# Designing a minibinder against a hedgehog galectin

A phenylalanine ended the chain of the target, a galectin from the European hedgehog (Erinaceus europaeus). Its ring lay at a site built mostly of β-strands, where hydrophobic side chains mingled with lysines and acidic residues.

Target sequence: MAQTSSSVHVPYVIPLPNGIDLGGVVKIRGTVPQFSDRFIVDLMCSMGQDPDIALHFNPRFDQNKVVFNIRKNGSWGTEEFGQGFPFRHGQAFEIMIIADQQGFKVVIGDQKYHHFRYRIPLSEVSRLGVSGNVMLESVNIF

Starting minibinder, 75 residues: QEERDFSMSEATLRELLEALEQRSEDYFRIFRLFLSTDDEDDPEFREKLRSKFLRIAEAYRELFRLFRREEREQR

The two are predicted to dock like this:
Amino acid sequence: MAQTSSSVHVPYVIPLPNGIDLGGVVKIRGTVPQFSDRFIVDLMCSMGQDPDIALHFNPRFDQNKVVFNIRKNGSWGTEEFGQGFPFRHGQAFEIMIIADQQGFKVVIGDQKYHHFRYRIPLSEVSRLGVSGNVMLESVNIF
Amino acid sequence: QEERDFSMSEATLRELLEALEQRSEDYFRIFRLFLSTDDEDDPEFREKLRSKFLRIAEAYRELFRLFRREEREQR
Repeated sequence: MAQTSSSVHVPYVIPLPNGIDLGGVVKIRGTVPQFSDRFIVDLMCSMGQDPDIALHFNPRFDQNKVVFNIRKNGSWGTEEFGQGFPFRHGQAFEIMIIADQQGFKVVIGDQKYHHFRYRIPLSEVSRLGVSGNVMLESVNIF
Repeated sequence: QEERDFSMSEATLRELLEALEQRSEDYFRIFRLFLSTDDEDDPEFREKLRSKFLRIAEAYRELFRLFRREEREQR
């Protein structure tokens, strides 16, 4: 079997039929292409073309910032920004998103990066999406 | 369908062990990052992490039990 996580198609969307439990972890491994402008990891709440998004995680090379937000009823909320830009063109990365009692704890590599407090209840998360200019190797939820 | 599938291939058992080792490493990294008490205010989160470690220990015990059963019935 020759397929690997590095051959995972983007955009990549999977259902989370049991959601994400308290203490649950989403681990994403990938590589940033040499000329990537942005990529996105979304924890979405429903099916359809404009779902609510409980966590929108958006590294932006073109702005040198990592944006965190929600989307609710077709509108973006107030942006939060991570401190520093822990991604490099051409480099592999690992992101862990950990569902804590008060929010998502985001770990990049071996470093705590950002704590995004819930604005949409964790219990509403039912899908995971990865999109934008990124090479996706794997997604593990545990 | 009761089946005595004690003859799981060695390759399958190795795959299960590798997956378990990777999961154990992931939780250990998370636990180490969030062990500090000065910026951690959620004992329920710590308990959830502890319970996941305990489940991993149980999974190791079950895997080794299957491995010993396989040895007895093959040889």

All structures and outcomes here were computed predictions, untested by experiment.

In the starting model, the binder's first helix laid Ile30, Leu33 and Phe34 across a hydrophobic patch formed by target Val25, Met96, Ile98 and Val107, and Phe45 joined them from the second helix. Binder Arg23, Asp26 and Tyr27 gathered around the target's terminal Phe142. Each candidate carried several mutations and was compared with the working design, the best one up to that point.

## Leu33Glu and Glu40Lys

The pair Leu33Glu and Glu40Lys was predicted to be deleterious. Binder Leu33 had rested against target Val107 and Lys112, while Glu40, in the loop between the helices, had formed a salt bridge with target Lys105. Neither replacement kept a stable contact, and the binder adopted a different pose. Putting a charge on a hydrophobic contact and reversing one half of an ion pair were both plausible causes.

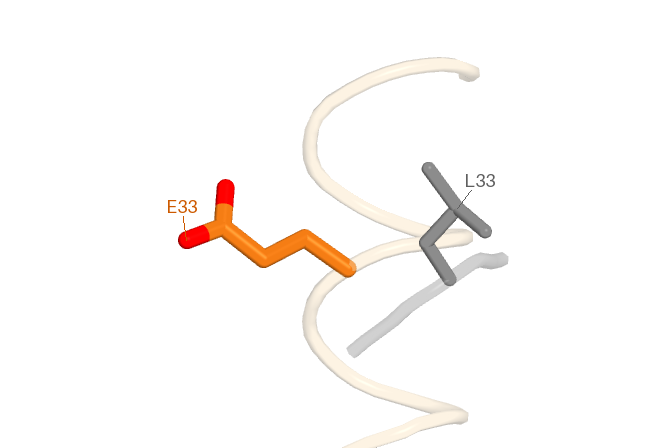
Leu33Glu, with the old binder laid onto the new pose; close-ups show old side chains in gray, new ones in orange and target residues in blue, though none was near enough to draw here. Only one of the repeated predictions is pictured each time, with dashes for its possible hydrogen bonds; the discussion ignores those that don't recur across predictions.

## Glu40Lys, Phe45Leu and Lys48Gly

Together, Glu40Lys, Phe45Leu and Lys48Gly were predicted to be neutral, and they were not kept. Binder Phe45 had touched target Gly23, Ile98, Asp100 and Lys105, whereas leucine only grazed Asp100. Glycine gave up the contact with target Leu22. Position 40 again lost its salt bridge, but binder Asp42 now paired with target Lys105, perhaps compensating.

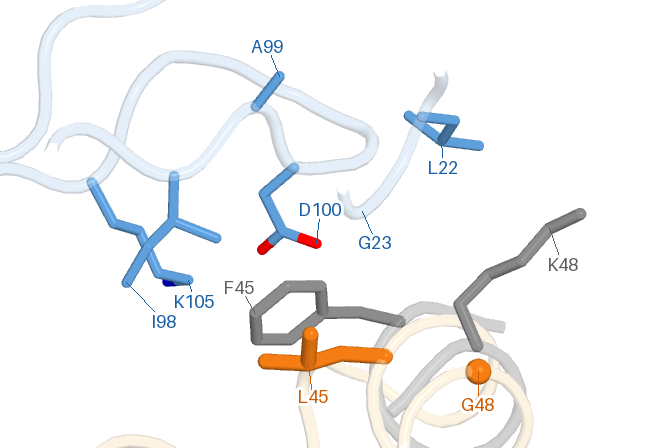
Phe45Leu and Lys48Gly with target Leu22, Gly23, Ile98, Asp100 and Lys105.

## Phe34Tyr and Asp42Asn

Predicted binding was essentially unchanged by Phe34Tyr and Asp42Asn, so the working design stayed. The tyrosine hydrogen-bonded to target Asp100 but lost phenylalanine's contacts with target Ile98, Val107 and Lys112. In the binder's loop, asparagine removed a negative charge near target Asp100 and hydrogen-bonded to Gln101. Polar gains may have balanced hydrophobic losses.

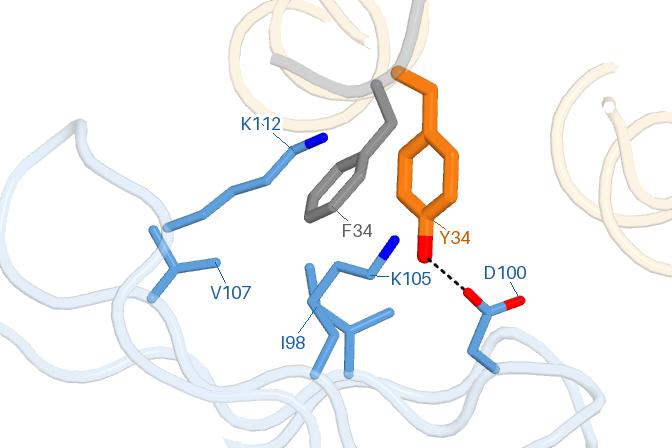
Phe34Tyr with target Ile98, Asp100, Lys105, Val107 and Lys112.

## Arg23Asp, Ile30Leu and Asp41Gly

The candidate carrying Arg23Asp, Ile30Leu and Asp41Gly was expected to be a much weaker binder. It could not be placed reliably, leaving only the old contacts as clues. Binder Arg23 had leaned on target Phe142 and Ile30 on target Val25, Met96 and Ile98, while Asp41 had no lasting partner. A short aspartate may have covered the ring poorly, or leucine's different branching may have spoiled the fit.

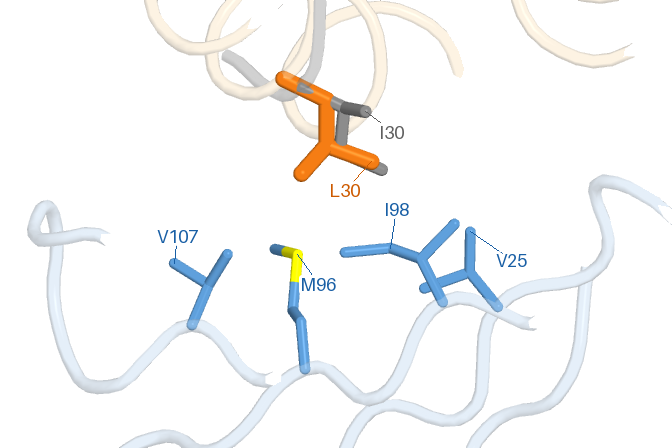
Ile30Leu with target Val25, Met96, Ile98 and Val107.

## Arg23His, Tyr27Pro and Asp42Asn

For Arg23His, Tyr27Pro and Asp42Asn, the predicted effect was strongly negative. No trustworthy pose emerged after both binder Arg23 and Tyr27, neighbors of target Phe142, were replaced. Asp42Asn had already appeared in a neutral candidate, so suspicion fell on the helix, especially on proline, which lacks the backbone hydrogen-bond donor that a helix relies on.

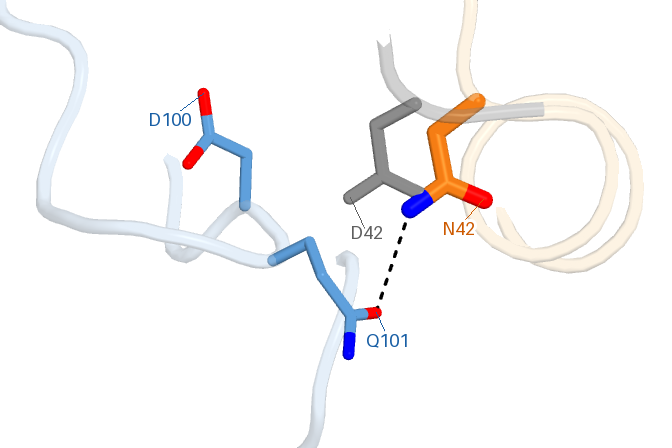
Asp42Asn with target Asp100 and Gln101.

## Arg29Gln and Phe45Ile

Arg29Gln with Phe45Ile was predicted to diminish binding greatly, and the pose became uncertain. The binder's Arg29, despite lying near the target's own Arg29, had formed salt bridges with target Glu94 and Asp110 and a hydrogen bond to the Gly109 backbone. Neutral glutamine could not supply those ion pairs, although the β-branched isoleucine may also have fitted poorly against target Ile98.

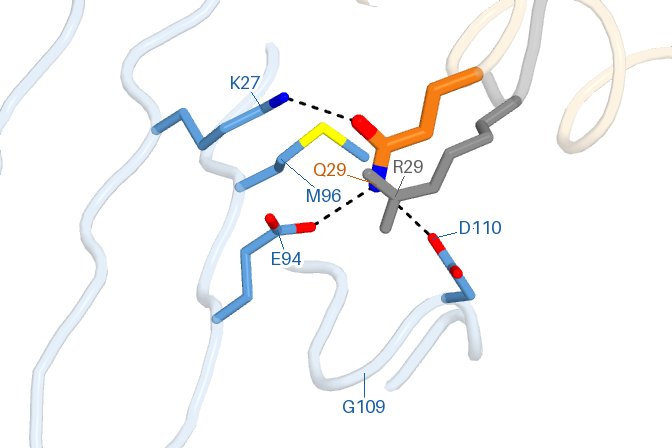
Binder Arg29Gln with target Lys27, Glu94, Met96, Gly109 and Asp110.

## Arg46Val and Lys48Arg

Arg46Val and Lys48Arg, both in the second helix, were predicted to be beneficial and entered the working design. Position 46 had no lasting partner on the target before or after. Binder Lys48 had simply lain against target Leu22, but arginine also reached Gly23, formed a salt bridge with Asp100 and hydrogen-bonded to Gln101. Its broad guanidinium group probably suited that polar target loop, though neither mutation was tested alone.

Elsewhere, binder Tyr27 gained contact with target Val25 and hydrogen bonds to the backbones of Gly23 and Phe142, while binder Phe34 lost touch with target Ile98.

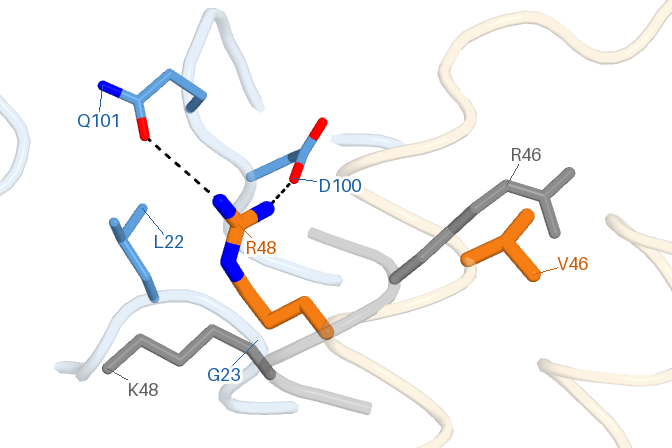
Lys48Arg and Arg46Val with target Leu22, Gly23, Asp100 and Gln101.

## Asp26Gly and Phe34Asp

Combining Asp26Gly with Phe34Asp was predicted to be highly deleterious, with no dependable placement on the target. Glycine removed a side chain that had formed a salt bridge with target Lys27 and touched Met96 and Phe142. Aspartate replaced a ring that had lain against target Lys105, Val107 and Lys112. Either loss could have undermined the first helix's hold.

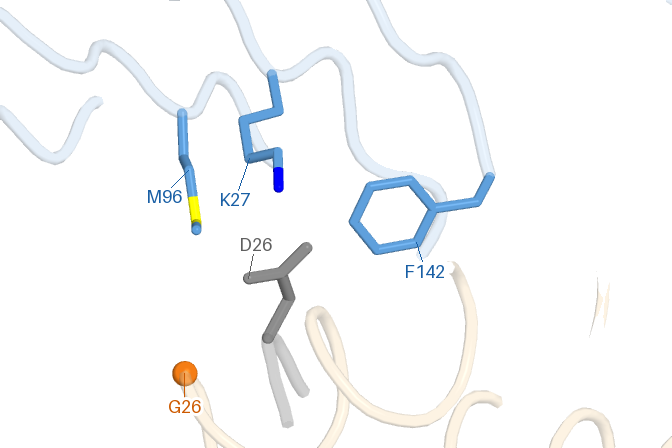
Asp26Gly, with the variant laid onto the earlier design's pose, beside target Lys27, Met96 and Phe142.

## Leu33Met and Phe45Tyr

For Leu33Met and Phe45Tyr, a large negative effect was predicted. Methionine kept leucine's contacts with target Val107 and Asp110 but lost Gln111 and Lys112. Tyrosine stayed on target Ile98 and Asp100 but lost Lys105. Binder Tyr27 also gave up its recently gained contacts, suggesting that even conservative substitutions could disturb the fit some distance away.

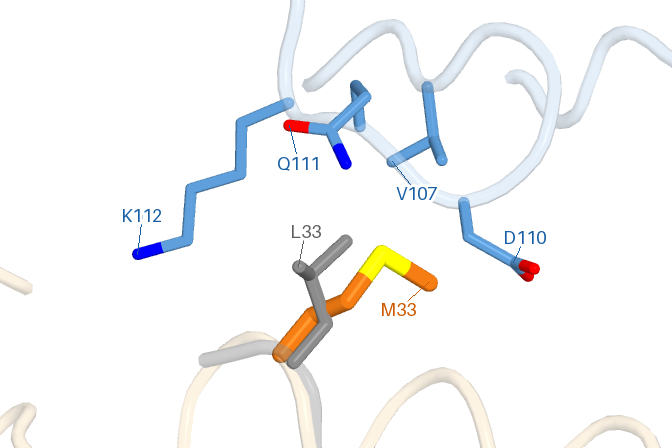
Leu33Met with target Val107, Asp110, Gln111 and Lys112.

## Tyr27Lys, Leu33Arg and Asp41Glu

Tyr27Lys, Leu33Arg and Asp41Glu were expected to yield a far weaker binder, whose position could not be established. In the working design, binder Tyr27 had nestled among target Gly23, Val25 and Phe142, Leu33 had covered target Val107, and Asp41 had come to pair with target Lys112. Glutamate preserved the loop's charge, so the new positive charges on largely nonpolar contacts seemed the likelier problem.

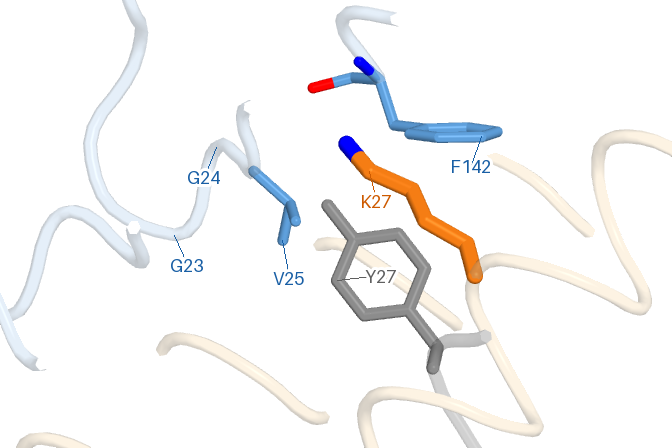
Tyr27Lys with target Gly23, Gly24, Val25 and Phe142.

## Phe45Ala and Lys52Tyr

The mutations Phe45Ala and Lys52Tyr were predicted to diminish binding. Alanine lost the ring's contacts with target Ile98, Asp100 and Lys105. Where binder Lys52 had rested on target Gly23, tyrosine merely brushed Gly23 and Ile98. The pose shifted, possibly because the second helix had lost a bulky support.

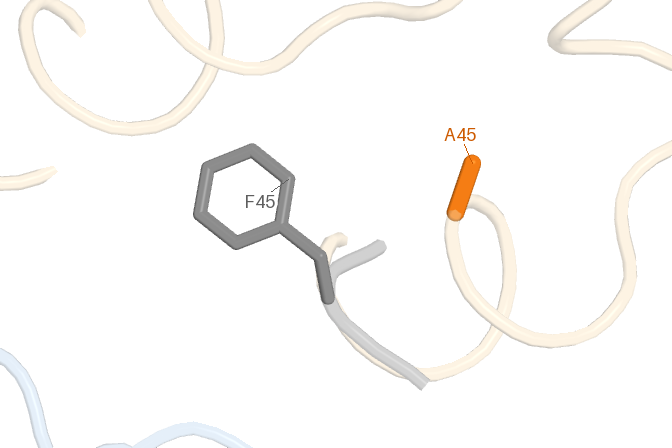
Phe45Ala, with the old binder laid onto the new pose and no target residue near enough to draw.

## Asp26Ser and Ile30Val

With Asp26Ser and Ile30Val, the predicted effect was sharply negative. Serine traded the salt bridge to target Lys27 for a hydrogen bond and no longer touched Met96. Valine, one carbon smaller than isoleucine, kept target Met96 and Ile98 but lost Val25. The missing charge, the reduced packing or both may have been responsible.

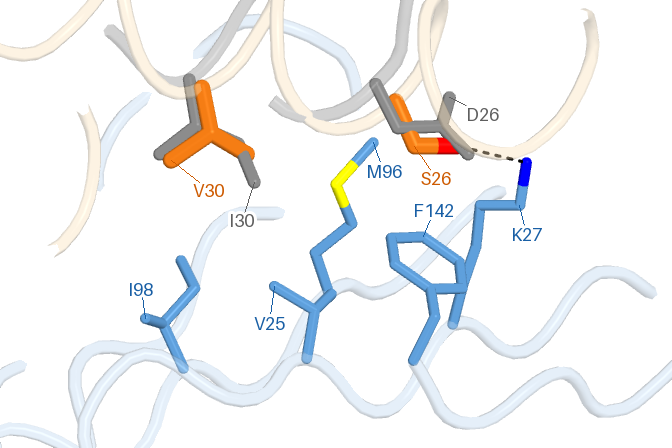
Asp26Ser and Ile30Val with target Val25, Lys27, Met96, Ile98 and Phe142.

## Phe34Leu and Phe45Leu

Phe34Leu and Phe45Leu were predicted to be neutral as a pair and were not carried forward. Binder Leu34 held on to target Lys105 but lost Val107 and Lys112, while Leu45 preserved the contacts with target Ile98, Asp100 and Lys105. Binder Tyr27 lost its hydrogen bonds to the target backbone, and binder Arg29 regained one to target Gly109. Neither ring seemed essential when leucine took its place.

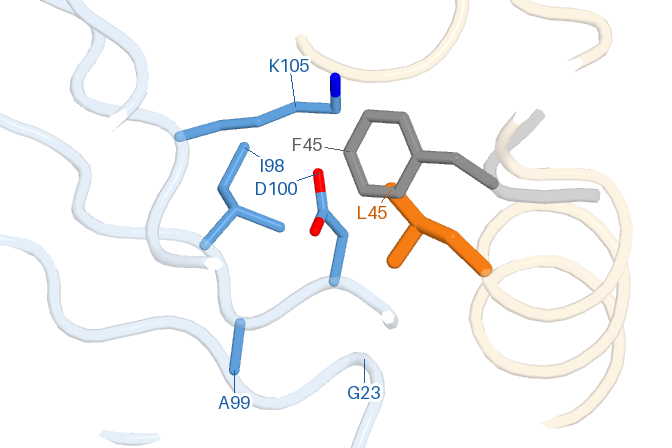
Phe45Leu with target Gly23, Ile98, Asp100 and Lys105.

## Phe34Glu and Asp42Tyr

Introducing Phe34Glu and Asp42Tyr was predicted to be severely deleterious. Glutamate gained a salt bridge with target Lys105, but it lost Val107 and Lys112 and sat near the like-charged Asp100. Tyrosine removed the negative charge that binder position 42 had held near that same aspartate, yet found no partner. The pose shifted, and binder Tyr27 lost its hydrogen bonds to the target backbone. The new ion pair apparently could not offset these losses.

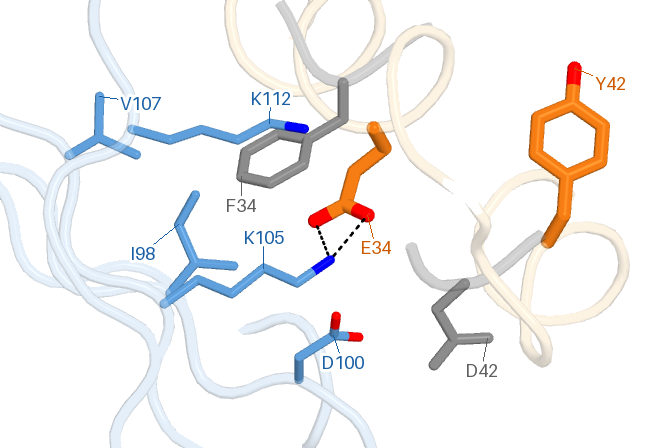
Phe34Glu and Asp42Tyr with target Ile98, Asp100, Lys105, Val107 and Lys112.

## Phe34Trp and Lys52Pro

Phe34Trp and Lys52Pro were predicted to boost binding, and both joined the working design. Tryptophan kept phenylalanine's partners, target Lys105, Val107 and Lys112, perhaps covering them more fully. Proline, usually awkward in a helix, still rested on target Gly23. Binder Asp39 and Asp42 gained salt bridges with target Lys112 and Lys105, respectively, which may have outweighed some packing lost by binder Ile30 and Arg48. Neither mutation could be credited alone.

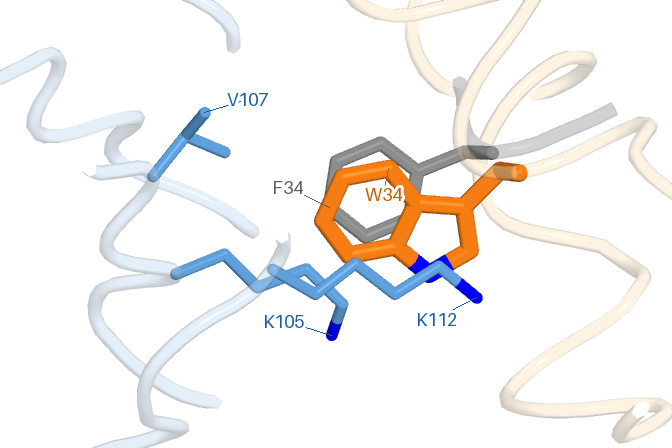
Phe34Trp with target Lys105, Val107 and Lys112.

## Leu16Asp, Arg23Ile and Phe31Ala

With Leu16Asp, Arg23Ile and Phe31Ala, the candidate was expected to be a stronger binder and became the working design. All three lay in the first helix, but positions 16 and 31 had no stable contact with the target before or after. Isoleucine, like arginine, leaned on target Phe142. A nonpolar side chain may have suited that ring better, but the unchanged contacts did not explain the gain.

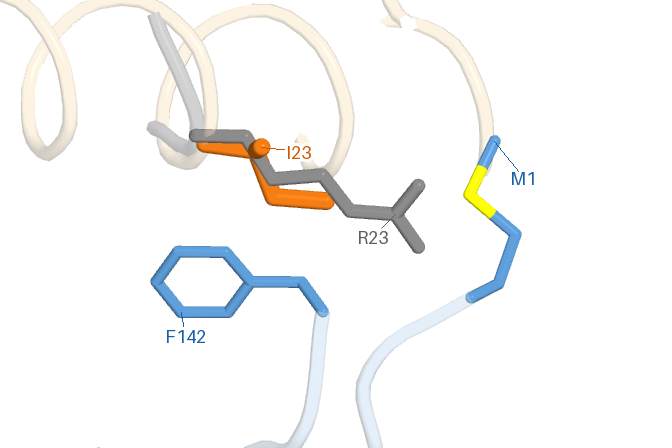
Arg23Ile with target Met1 and Phe142.

## Ala19Gln, Leu49Met and Pro52Arg

For Ala19Gln, Leu49Met and Pro52Arg, the predicted effect was negative. Binder position 19 remained without a partner, while methionine reached target Ile98. Arginine added a salt bridge with target Asp21 and a hydrogen bond to the Phe142 backbone. However, binder Tyr27 lost its own bond to that backbone, and binder Asp26 came near the like-charged target Glu94. These changes may have cost more than the new contacts supplied.

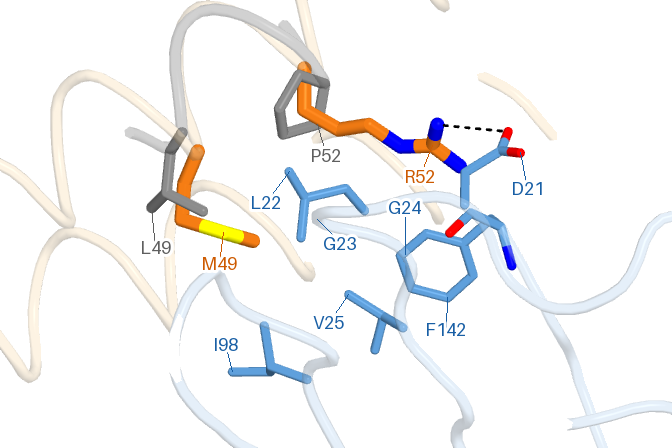
Pro52Arg and Leu49Met with target Asp21, Gly23, Ile98 and Phe142.

## The final design

The best design overall carried Leu16Asp, Arg23Ile, Phe31Ala, Phe34Trp, Arg46Val, Lys48Arg and Lys52Pro. It was expected to be a far stronger binder than the starting design, and its interface was predicted with confidence.

Final sequence: QEERDFSMSEATLREDLEALEQISEDYFRIARLWLSTDDEDDPEFVERLRSPFLRIAEAYRELFRLFRREEREQR

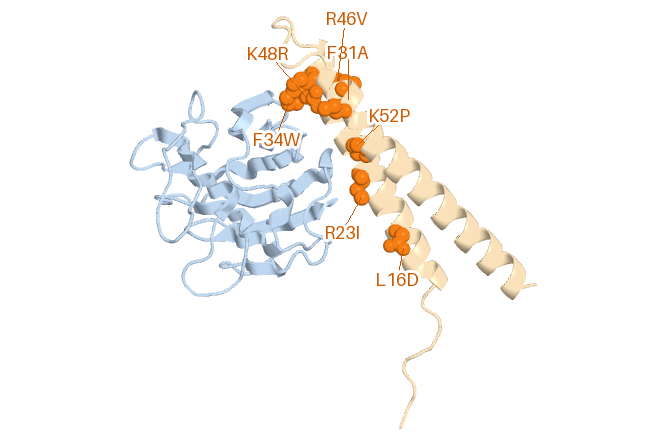
The whole final complex, with the target in pale blue, the binder in pale orange and side chains that differ from the start as orange spheres.

## What this target wanted from a binder

The predictions favored a hydrophobic center: binder Ile30 on target Met96 and Ile98, binder Leu33 and Trp34 on target Val107, and binder Phe45 on target Ile98. Positions 34 and 45 tolerated leucine. Beside target Phe142, the best design placed a nonpolar Ile23 and a Tyr27 that both packed and hydrogen-bonded.

Around that center, the predictions favored complementary charges. Binder Asp26 paired with target Lys27, binder Arg29 with target Glu94 and Asp110, and binder Arg48 with target Asp100. The binder's loop aspartates at 39, 41 and 42 met target Lys105 or Lys112.

They disfavored candidates with a charge at binder position 33, an acid at 34, alanine, isoleucine or tyrosine at 45, or any tested replacement of Asp26, Tyr27, Arg29, Ile30 or Leu33, however conservative. Because mutations always came in groups, each of these preferences remained an inference.